# Shaping a nanobody against methyltransferase G

The target is ribosomal RNA small subunit methyltransferase G from Rhodobacterales, possibly a single domain of it. The site combines charged helical surfaces with neighbouring loops and strands.

Target sequence: MHDVLRELDVSRETSERLARYADLLEKWSQKINLVSPTTLSEADVRHFADSAQLLTLVHPENGKWVDLGSGAGFPGLVVATIAAERHPALHVIMIESDQRKCVFLRTVIRELGLEARVLTERIERVEPQQAQYISARALAPLDDLLPLVHRHCAPGCVALLPKGATWKKEVEKARGQWRFSLASHKSRTDPGAVILEIGDIAHA

Starting nanobody: DVQLQESGGGLVQAGGSLRLSCAASGSISDLYAMGWWRQAPGKEREFVARIGLLGFIILADSVKGRFTISIDSAENTLALQMNRLKPEDTAVYYCFALNDDRYWGQGTQVTVSS

In silico complex, binder last:
Amino acid sequence: MHDVLRELDVSRETSERLARYADLLEKWSQKINLVSPTTLSEADVRHFADSAQLLTLVHPENGKWVDLGSGAGFPGLVVATIAAERHPALHVIMIESDQRKCVFLRTVIRELGLEARVLTERIERVEPQQAQYISARALAPLDDLLPLVHRHCAPGCVALLPKGATWKKEVEKARGQWRFSLASHKSRTDPGAVILEIGDIAHA
Amino acid sequence: DVQLQESGGGLVQAGGSLRLSCAASGSISDLYAMGWWRQAPGKEREFVARIGLLGFIILADSVKGRFTISIDSAENTLALQMNRLKPEDTAVYYCFALNDDRYWGQGTQVTVSS
Repeated sequence: MHDVLRELDVSRETSERLARYADLLEKWSQKINLVSPTTLSEADVRHFADSAQLLTLVHPENGKWVDLGSGAGFPGLVVATIAAERHPALHVIMIESDQRKCVFLRTVIRELGLEARVLTERIERVEPQQAQYISARALAPLDDLLPLVHRHCAPGCVALLPKGATWKKEVEKARGQWRFSLASHKSRTDPGAVILEIGDIAHA
Repeated sequence: DVQLQESGGGLVQAGGSLRLSCAASGSISDLYAMGWWRQAPGKEREFVARIGLLGFIILADSVKGRFTISIDSAENTLALQMNRLKPEDTAVYYCFALNDDRYWGQGTQVTVSS
């Protein structure tokens, strides 16, 4: 068990739900392009822990968690799976425009009995979601991502954005057009990567 | 359009047991989970239990080991077996069900006397 999952004290039942999610991911990846074959062989260790670490940074007792461009469910569906027991008053909404990926996400939600929802639409076309928490992984450079995050934030929203080694340059560029609070957290799963904790987003 | 009807609430002594039921009717073919929330006087609703299509069960920590959730798929009836009841379990218990939407029952009162 990865140190992140151990820190979160996930139950045996949550571990079983994550294992079923991994099985479904493997099955569906044979038919649609959800993840690469190399990524698939590492799914339990790499993608689950990478996504789960967001829950070590915040305690989302209630409200709405919106995941932008959810793809195969990283981080949104991993968050929903762990939060089902840990934070049962949290509502997770995944925005994904690819219809086949959305069918996959809904299949996992239904099989695991999760209280989560998938919106099959482009992020900029979804009505503002008034989220308390926002996540997005590998969606866009920060300066292109912030308008999408801003659209869906409620007052006091916390955005948790995994970024690679170039994150300092992305932050510098984004501050040319945006004001925001920032904390950076070292990734527990990817040396050189960070999770940006961003709030109070406004036009500069 | 889903209708949920709870039954089985009542007054019970501390340490006793109750069995709640919830019958689902209407457009129920695409429901994938059912469960229970409860609300004590002056408090917010609190999650109790959920059971999914494959029988995956989620229980709140406060009820683990004491409550058992099950579903009779032939009758579309959810049950909550509540054992070793405590006064702090006193609440209105609401059945809920999920598809893309969330549906609530009207609630059933459970009162645990000391």

Residues are numbered sequentially along each chain, not by an antibody scheme. All structures, gains, losses and ties here are computational estimates rather than measurements. Each candidate edits the nanobody and is compared with the baseline, the best design up to that point.

## The CDR1 and CDR2 loops

Problem 1. What does I58N do in CDR2?

Solution. I58N is predicted to be beneficial and becomes the baseline. Binder Ile58 lies against target Arg17, Ala84 and Glu85, whereas Asn58 hydrogen-bonds to Arg17 and still touches Ala84. A small polar group probably suits these charged surroundings better. Binder Asp61 also ends its close approach to the like-charged target Glu85, although binder Phe56 loses target Arg20 and binder Ile57 loses its backbone bond to Arg17.

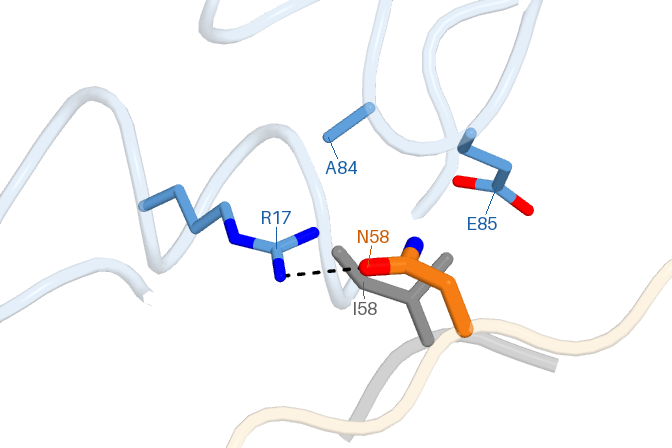
I58N beside target Arg17, Ala84 and Glu85, with the old side chain gray, the new one orange and target residues blue. Throughout, dashed lines are the polar contacts of just the one model drawn; the description keeps to bonds found in a majority of the models.

Problem 2. How does Y32E fare in CDR1?

Solution. It scores far below the baseline. Binder Tyr32 covers target Ile109, Arg110 and Gly113 and hydrogen-bonds to the Leu114 backbone. With Glu32, the nanobody cannot be placed reliably. A nearby arginine apparently does not compensate for losing the broad ring.

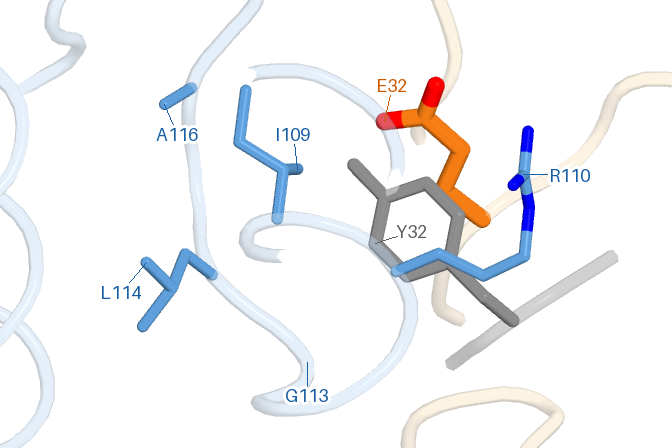
Y32E with target Ile109, Arg110, Gly113, Leu114 and Ala116.

## Around target Arg17, and across to CDR3

Problem 3. What follows from combining F56V in CDR2 with D100Y in CDR3?

Solution. The pair is predicted to be strongly deleterious. Binder Phe56 spans target Glu16, Arg17 and Leu112, while valine reaches only Arg17. Binder Tyr100 touches target Arg106 and Ile109 and bonds to the Arg106 backbone, but gives up Asp100's salt bridges to Arg106 and Arg110. Either loss could matter.

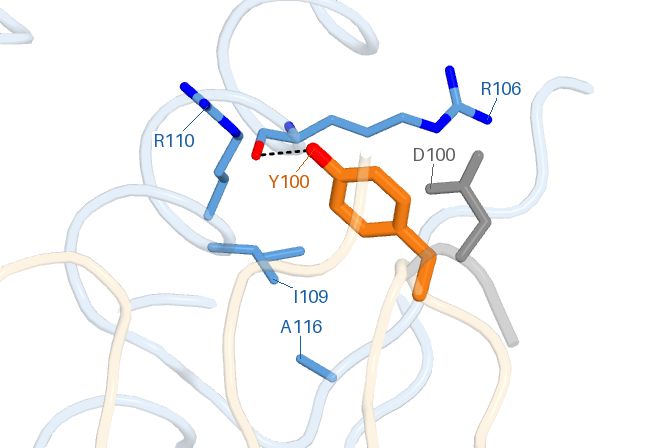
D100Y with target Arg106, Ile109, Arg110 and Ala116.

Problem 4. What is the effect of N58P?

Solution. This candidate scores far below the baseline, and its binding geometry is uncertain. Proline cannot reproduce binder Asn58's hydrogen bond to target Arg17, and its ring may also distort the backbone.

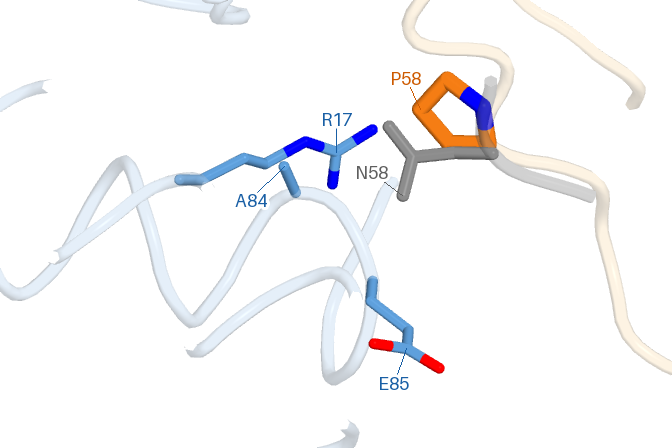
N58P with target Arg17, Ala84 and Glu85.

Problem 5. What happens when F96W enlarges a CDR3 ring?

Solution. F96W is predicted to be deleterious. Binder Phe96 and Trp96 both merely graze target Glu115, so the extra bulk adds no contact. The contacts leave the drop unexplained.

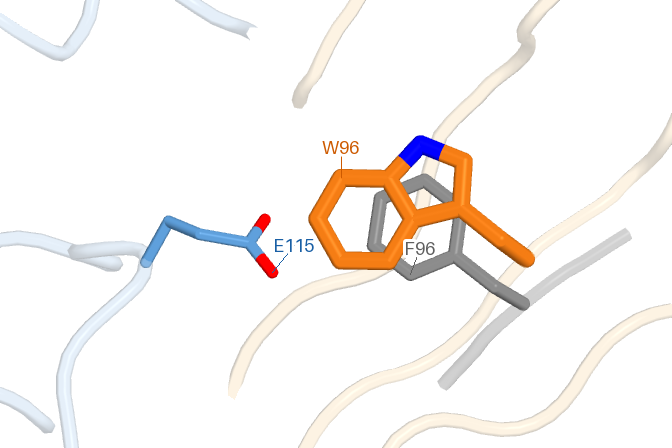
F96W beside target Glu115.

Problem 6. How does N58E, an acid near target Arg17, compare?

Solution. It scores far below the baseline. Binder Asn58's contacts with target Arg17 and Ala84 give way to a complex that cannot be modelled with confidence. Glutamate might pair with the arginine, but it is longer than asparagine and could be repelled by target Glu85.

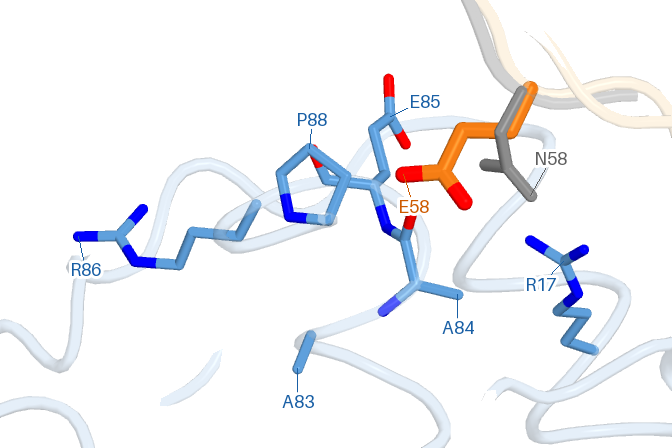
N58E laid onto the earlier design's pose, with target Arg17, Ala84, Glu85 and Pro88.

Problem 7. What do Y32E and I57K do together?

Solution. They are predicted to be strongly deleterious, with no dependable placement. Binder Tyr32's ring is removed, and binder Ile57's backbone bond to target Glu13 can no longer be confirmed. Y32E does comparable damage alone, so little can be learned about the lysine.

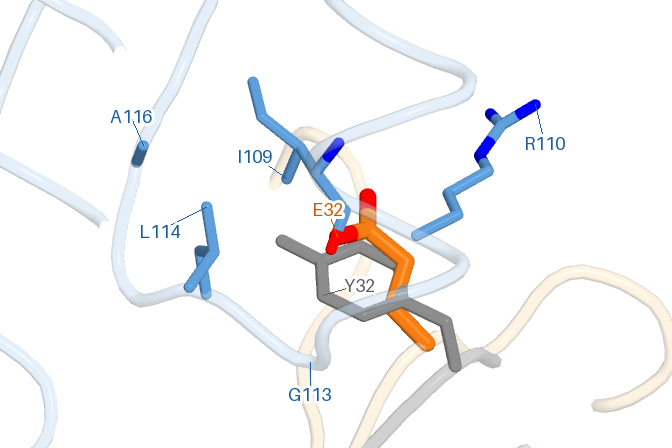
Y32E laid onto the earlier design's pose, with target Ile109, Arg110, Gly113 and Leu114.

Problem 8. How do L54M and F56M fare in CDR2?

Solution. The candidate scores far below the baseline. Binder Met54 touches target Glu111 as leucine does, while binder Met56 keeps target Arg17 and Leu112 but loses Glu16. The nanobody also settles in a different position. Flexible chains may brace this surface poorly, though neither edit is isolated.

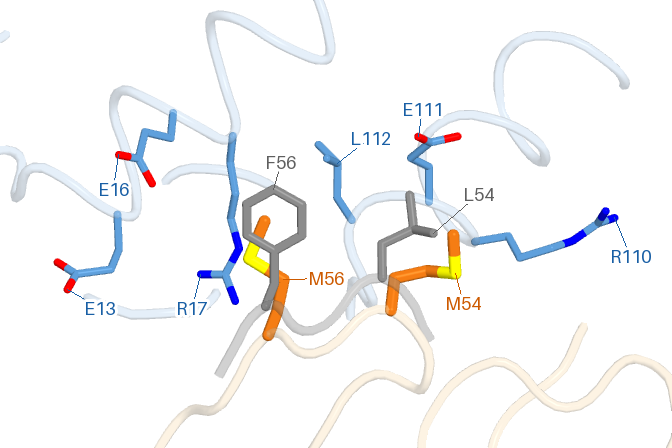
F56M and L54M with target Glu16, Arg17, Glu111 and Leu112.

Problem 9. What does F56V do alone?

Solution. It is predicted to be strongly deleterious and leaves the docking uncertain. Valine is probably too short to span target Glu16, Arg17 and Leu112 as binder Phe56 does. This edit could account for the loss in candidate 3, leaving the effect of D100Y unknown.

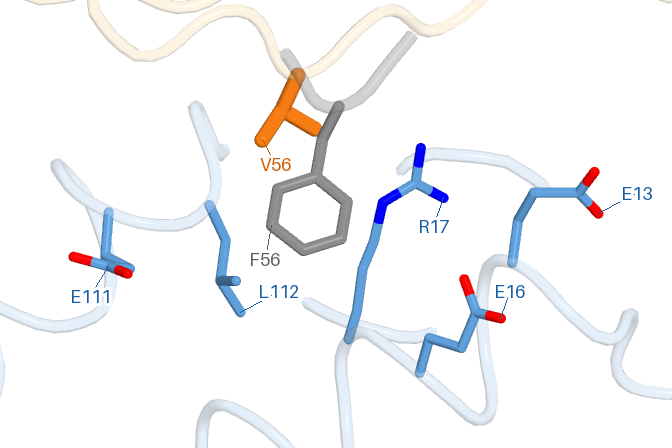
F56V with target Glu16, Arg17 and Leu112.

## Along target Glu111 to Glu115

Problem 10. What comes of A33R in CDR1?

Solution. A33R scores far below the baseline, and no trustworthy arrangement emerges. Binder Ala33 only brushes target Gly113. Arginine may be too bulky so close to the target backbone, despite the acidic Glu115 nearby.

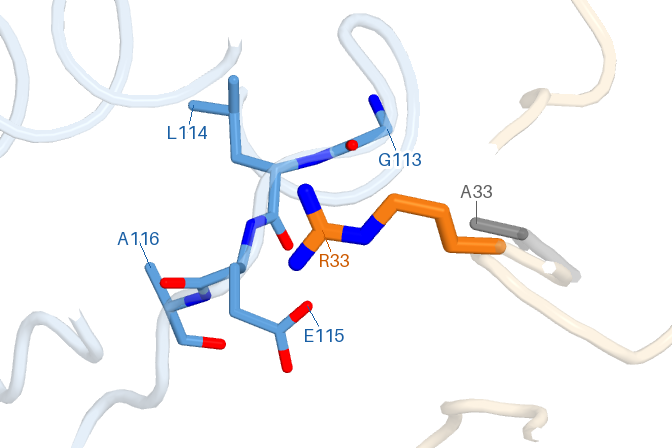
A33R laid onto the earlier design's pose, with target Gly113, Leu114, Glu115 and Ala116.

Problem 11. What does the added hydroxyl of F56Y change?

Solution. F56Y is predicted to be neutral, so the baseline stands. Binder Tyr56 retains target Arg17 and Leu112 and exchanges Glu16 for Glu111. Set beside the valine result, this suggests that the aromatic ring is the useful feature.

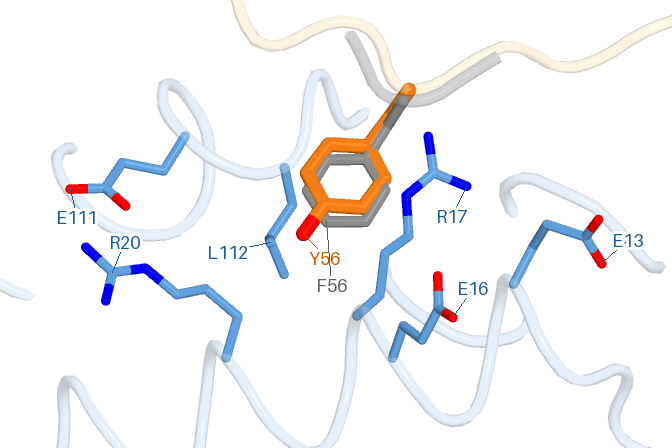
F56Y with target Glu16, Arg17, Glu111 and Leu112.

Problem 12. How does F56Y fare when joined by L98H in CDR3?

Solution. The pair scores above the baseline, and both edits are kept. Binder Tyr56 makes the same exchange as before. Binder His98 preserves leucine's contact with target Glu115 and adds a hydrogen bond to the Leu114 backbone, while binder Tyr32 releases Leu114 and Gly113. Binder Arg50 moves a backbone-directed bond from target Ala84 to Pro88, and binder Phe47 gains target Ala89. Since F56Y alone is neutral, the histidine probably supplies the gain.

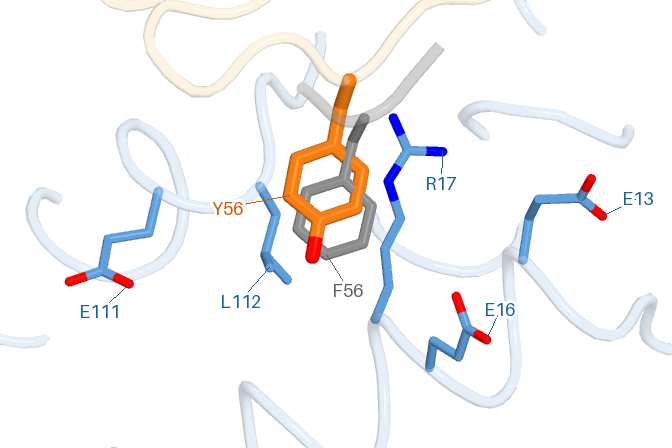
F56Y with target Glu13, Glu16, Arg17, Glu111 and Leu112.

Problem 13. What is the result of L54K in CDR2?

Solution. L54K is predicted to be beneficial and joins the baseline. Binder Lys54 rests against target Glu111 as leucine does, and its amine adds a salt bridge, a plausible source of the gain. Elsewhere, binder Arg102 pairs with target Glu115, and binder Phe47 loses target Ala89.

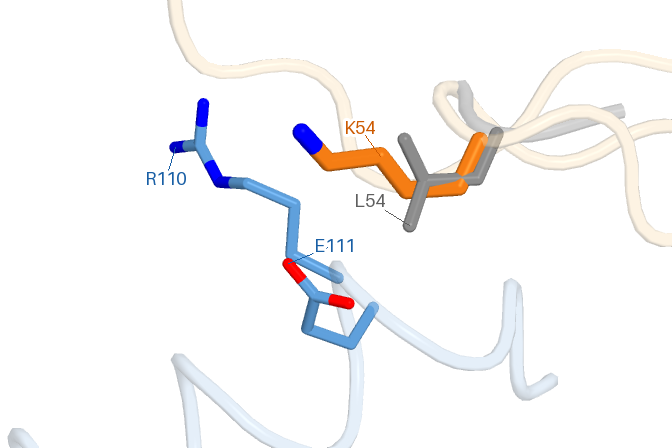
L54K beside target Arg110 and Glu111.

## The edges of CDR3 and CDR2

Problem 14. How does N99M affect the design?

Solution. It scores far below the baseline. Binder Asn99 skims target Ala116 and Arg117, but Met99 finds no lasting partner. Binder Ala33, Tyr56 and Phe96 lose target Gly113, Glu111 and Glu115, respectively, while new contacts appear, including a salt bridge from binder Asp101 to target Arg117. Asparagine may help shape CDR3, but the contacts do not settle the cause.

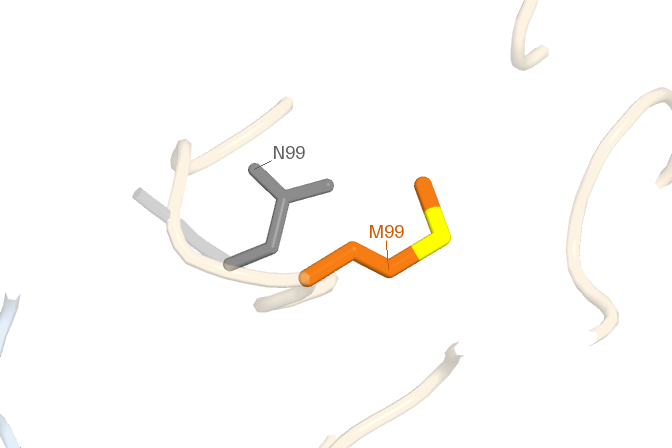
N99M, with no target residue close enough to be drawn.

Problem 15. What do L53T and H98E do together?

Solution. They are predicted to be strongly deleterious, and the complex becomes ill-defined. Binder Leu53 has no consistent target contact to lose. Binder His98, however, bonds to the target Leu114 backbone and touches Glu115, which could repel a glutamate. That makes H98E a reasonable suspect, though an effect of L53T cannot be excluded.

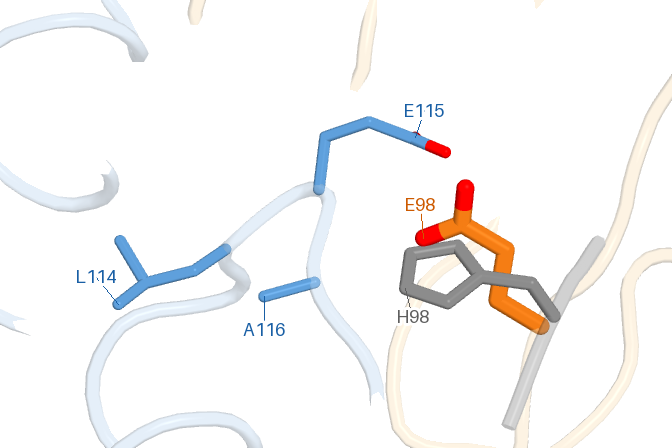
H98E laid onto the earlier design's pose, with target Leu114, Glu115 and Ala116.

Problem 16. How does L53I combined with N58S compare?

Solution. The pair scores above the baseline and replaces it. Unlike leucine, binder Ile53 reaches target Arg110. Binder Ser58 keeps asparagine's hydrogen bonds to target Arg17 and the Ala84 backbone with less bulk. Binder Ile57 regains its backbone bond to Arg17, and binder Phe47 regains target Ala89. Added packing and a closer polar fit may both help, but their shares cannot be separated.

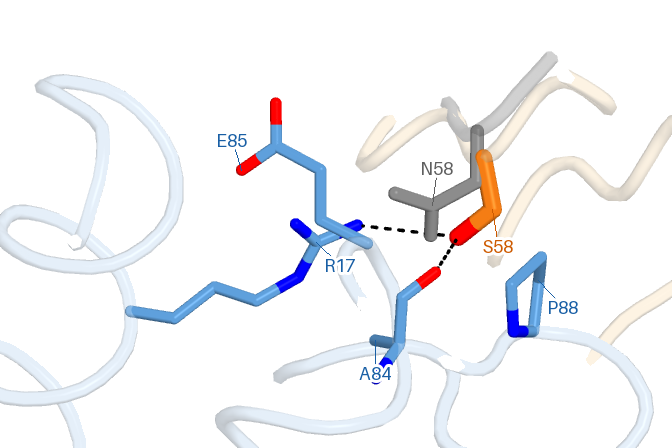
N58S with target Arg17, Ala84, Glu85 and Pro88.

## The whole interface

Candidate 16 is the best overall. It carries L53I, L54K, F56Y, I58S and L98H, scores far above the starting design and has a confidently predicted interface.

Final nanobody: DVQLQESGGGLVQAGGSLRLSCAASGSISDLYAMGWWRQAPGKEREFVARIGIKGYISLADSVKGRFTISIDSAENTLALQMNRLKPEDTAVYYCFAHNDDRYWGQGTQVTVSS

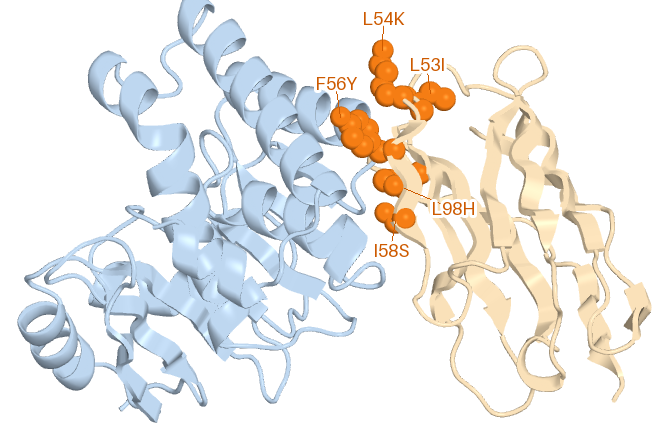
The final complex, with the target pale blue, the binder pale orange and side chains that differ from the start as orange spheres.

The predictions favor aromatic rings at binder position 32, over target Ile109 and Arg110, and at position 56, across target Arg17 and Leu112. Binder position 58 suits a small, uncharged hydrogen-bonding residue facing target Arg17 and Ala84. Lysine at binder position 54 complements target Glu111, although its salt bridge is not evident in the final model. Histidine at binder position 98 engages the target Leu114 backbone. Ile53 adds contact with target Arg110, but is supported only alongside Ser58.

Unchanged binder residues complete the modelled interface: Trp37 and Phe47 cover the target Pro88–Ala89 loop, Arg50 and Arg102 pair with target Glu115, and Asp100 pairs with target Arg106.

On the binder, the predictions argue against glutamate at 32 or 58 and possibly 98, proline at 58, and valine at 56. They also disfavor the larger side chains tried where contact is marginal: Arg33, Trp96 and Met99.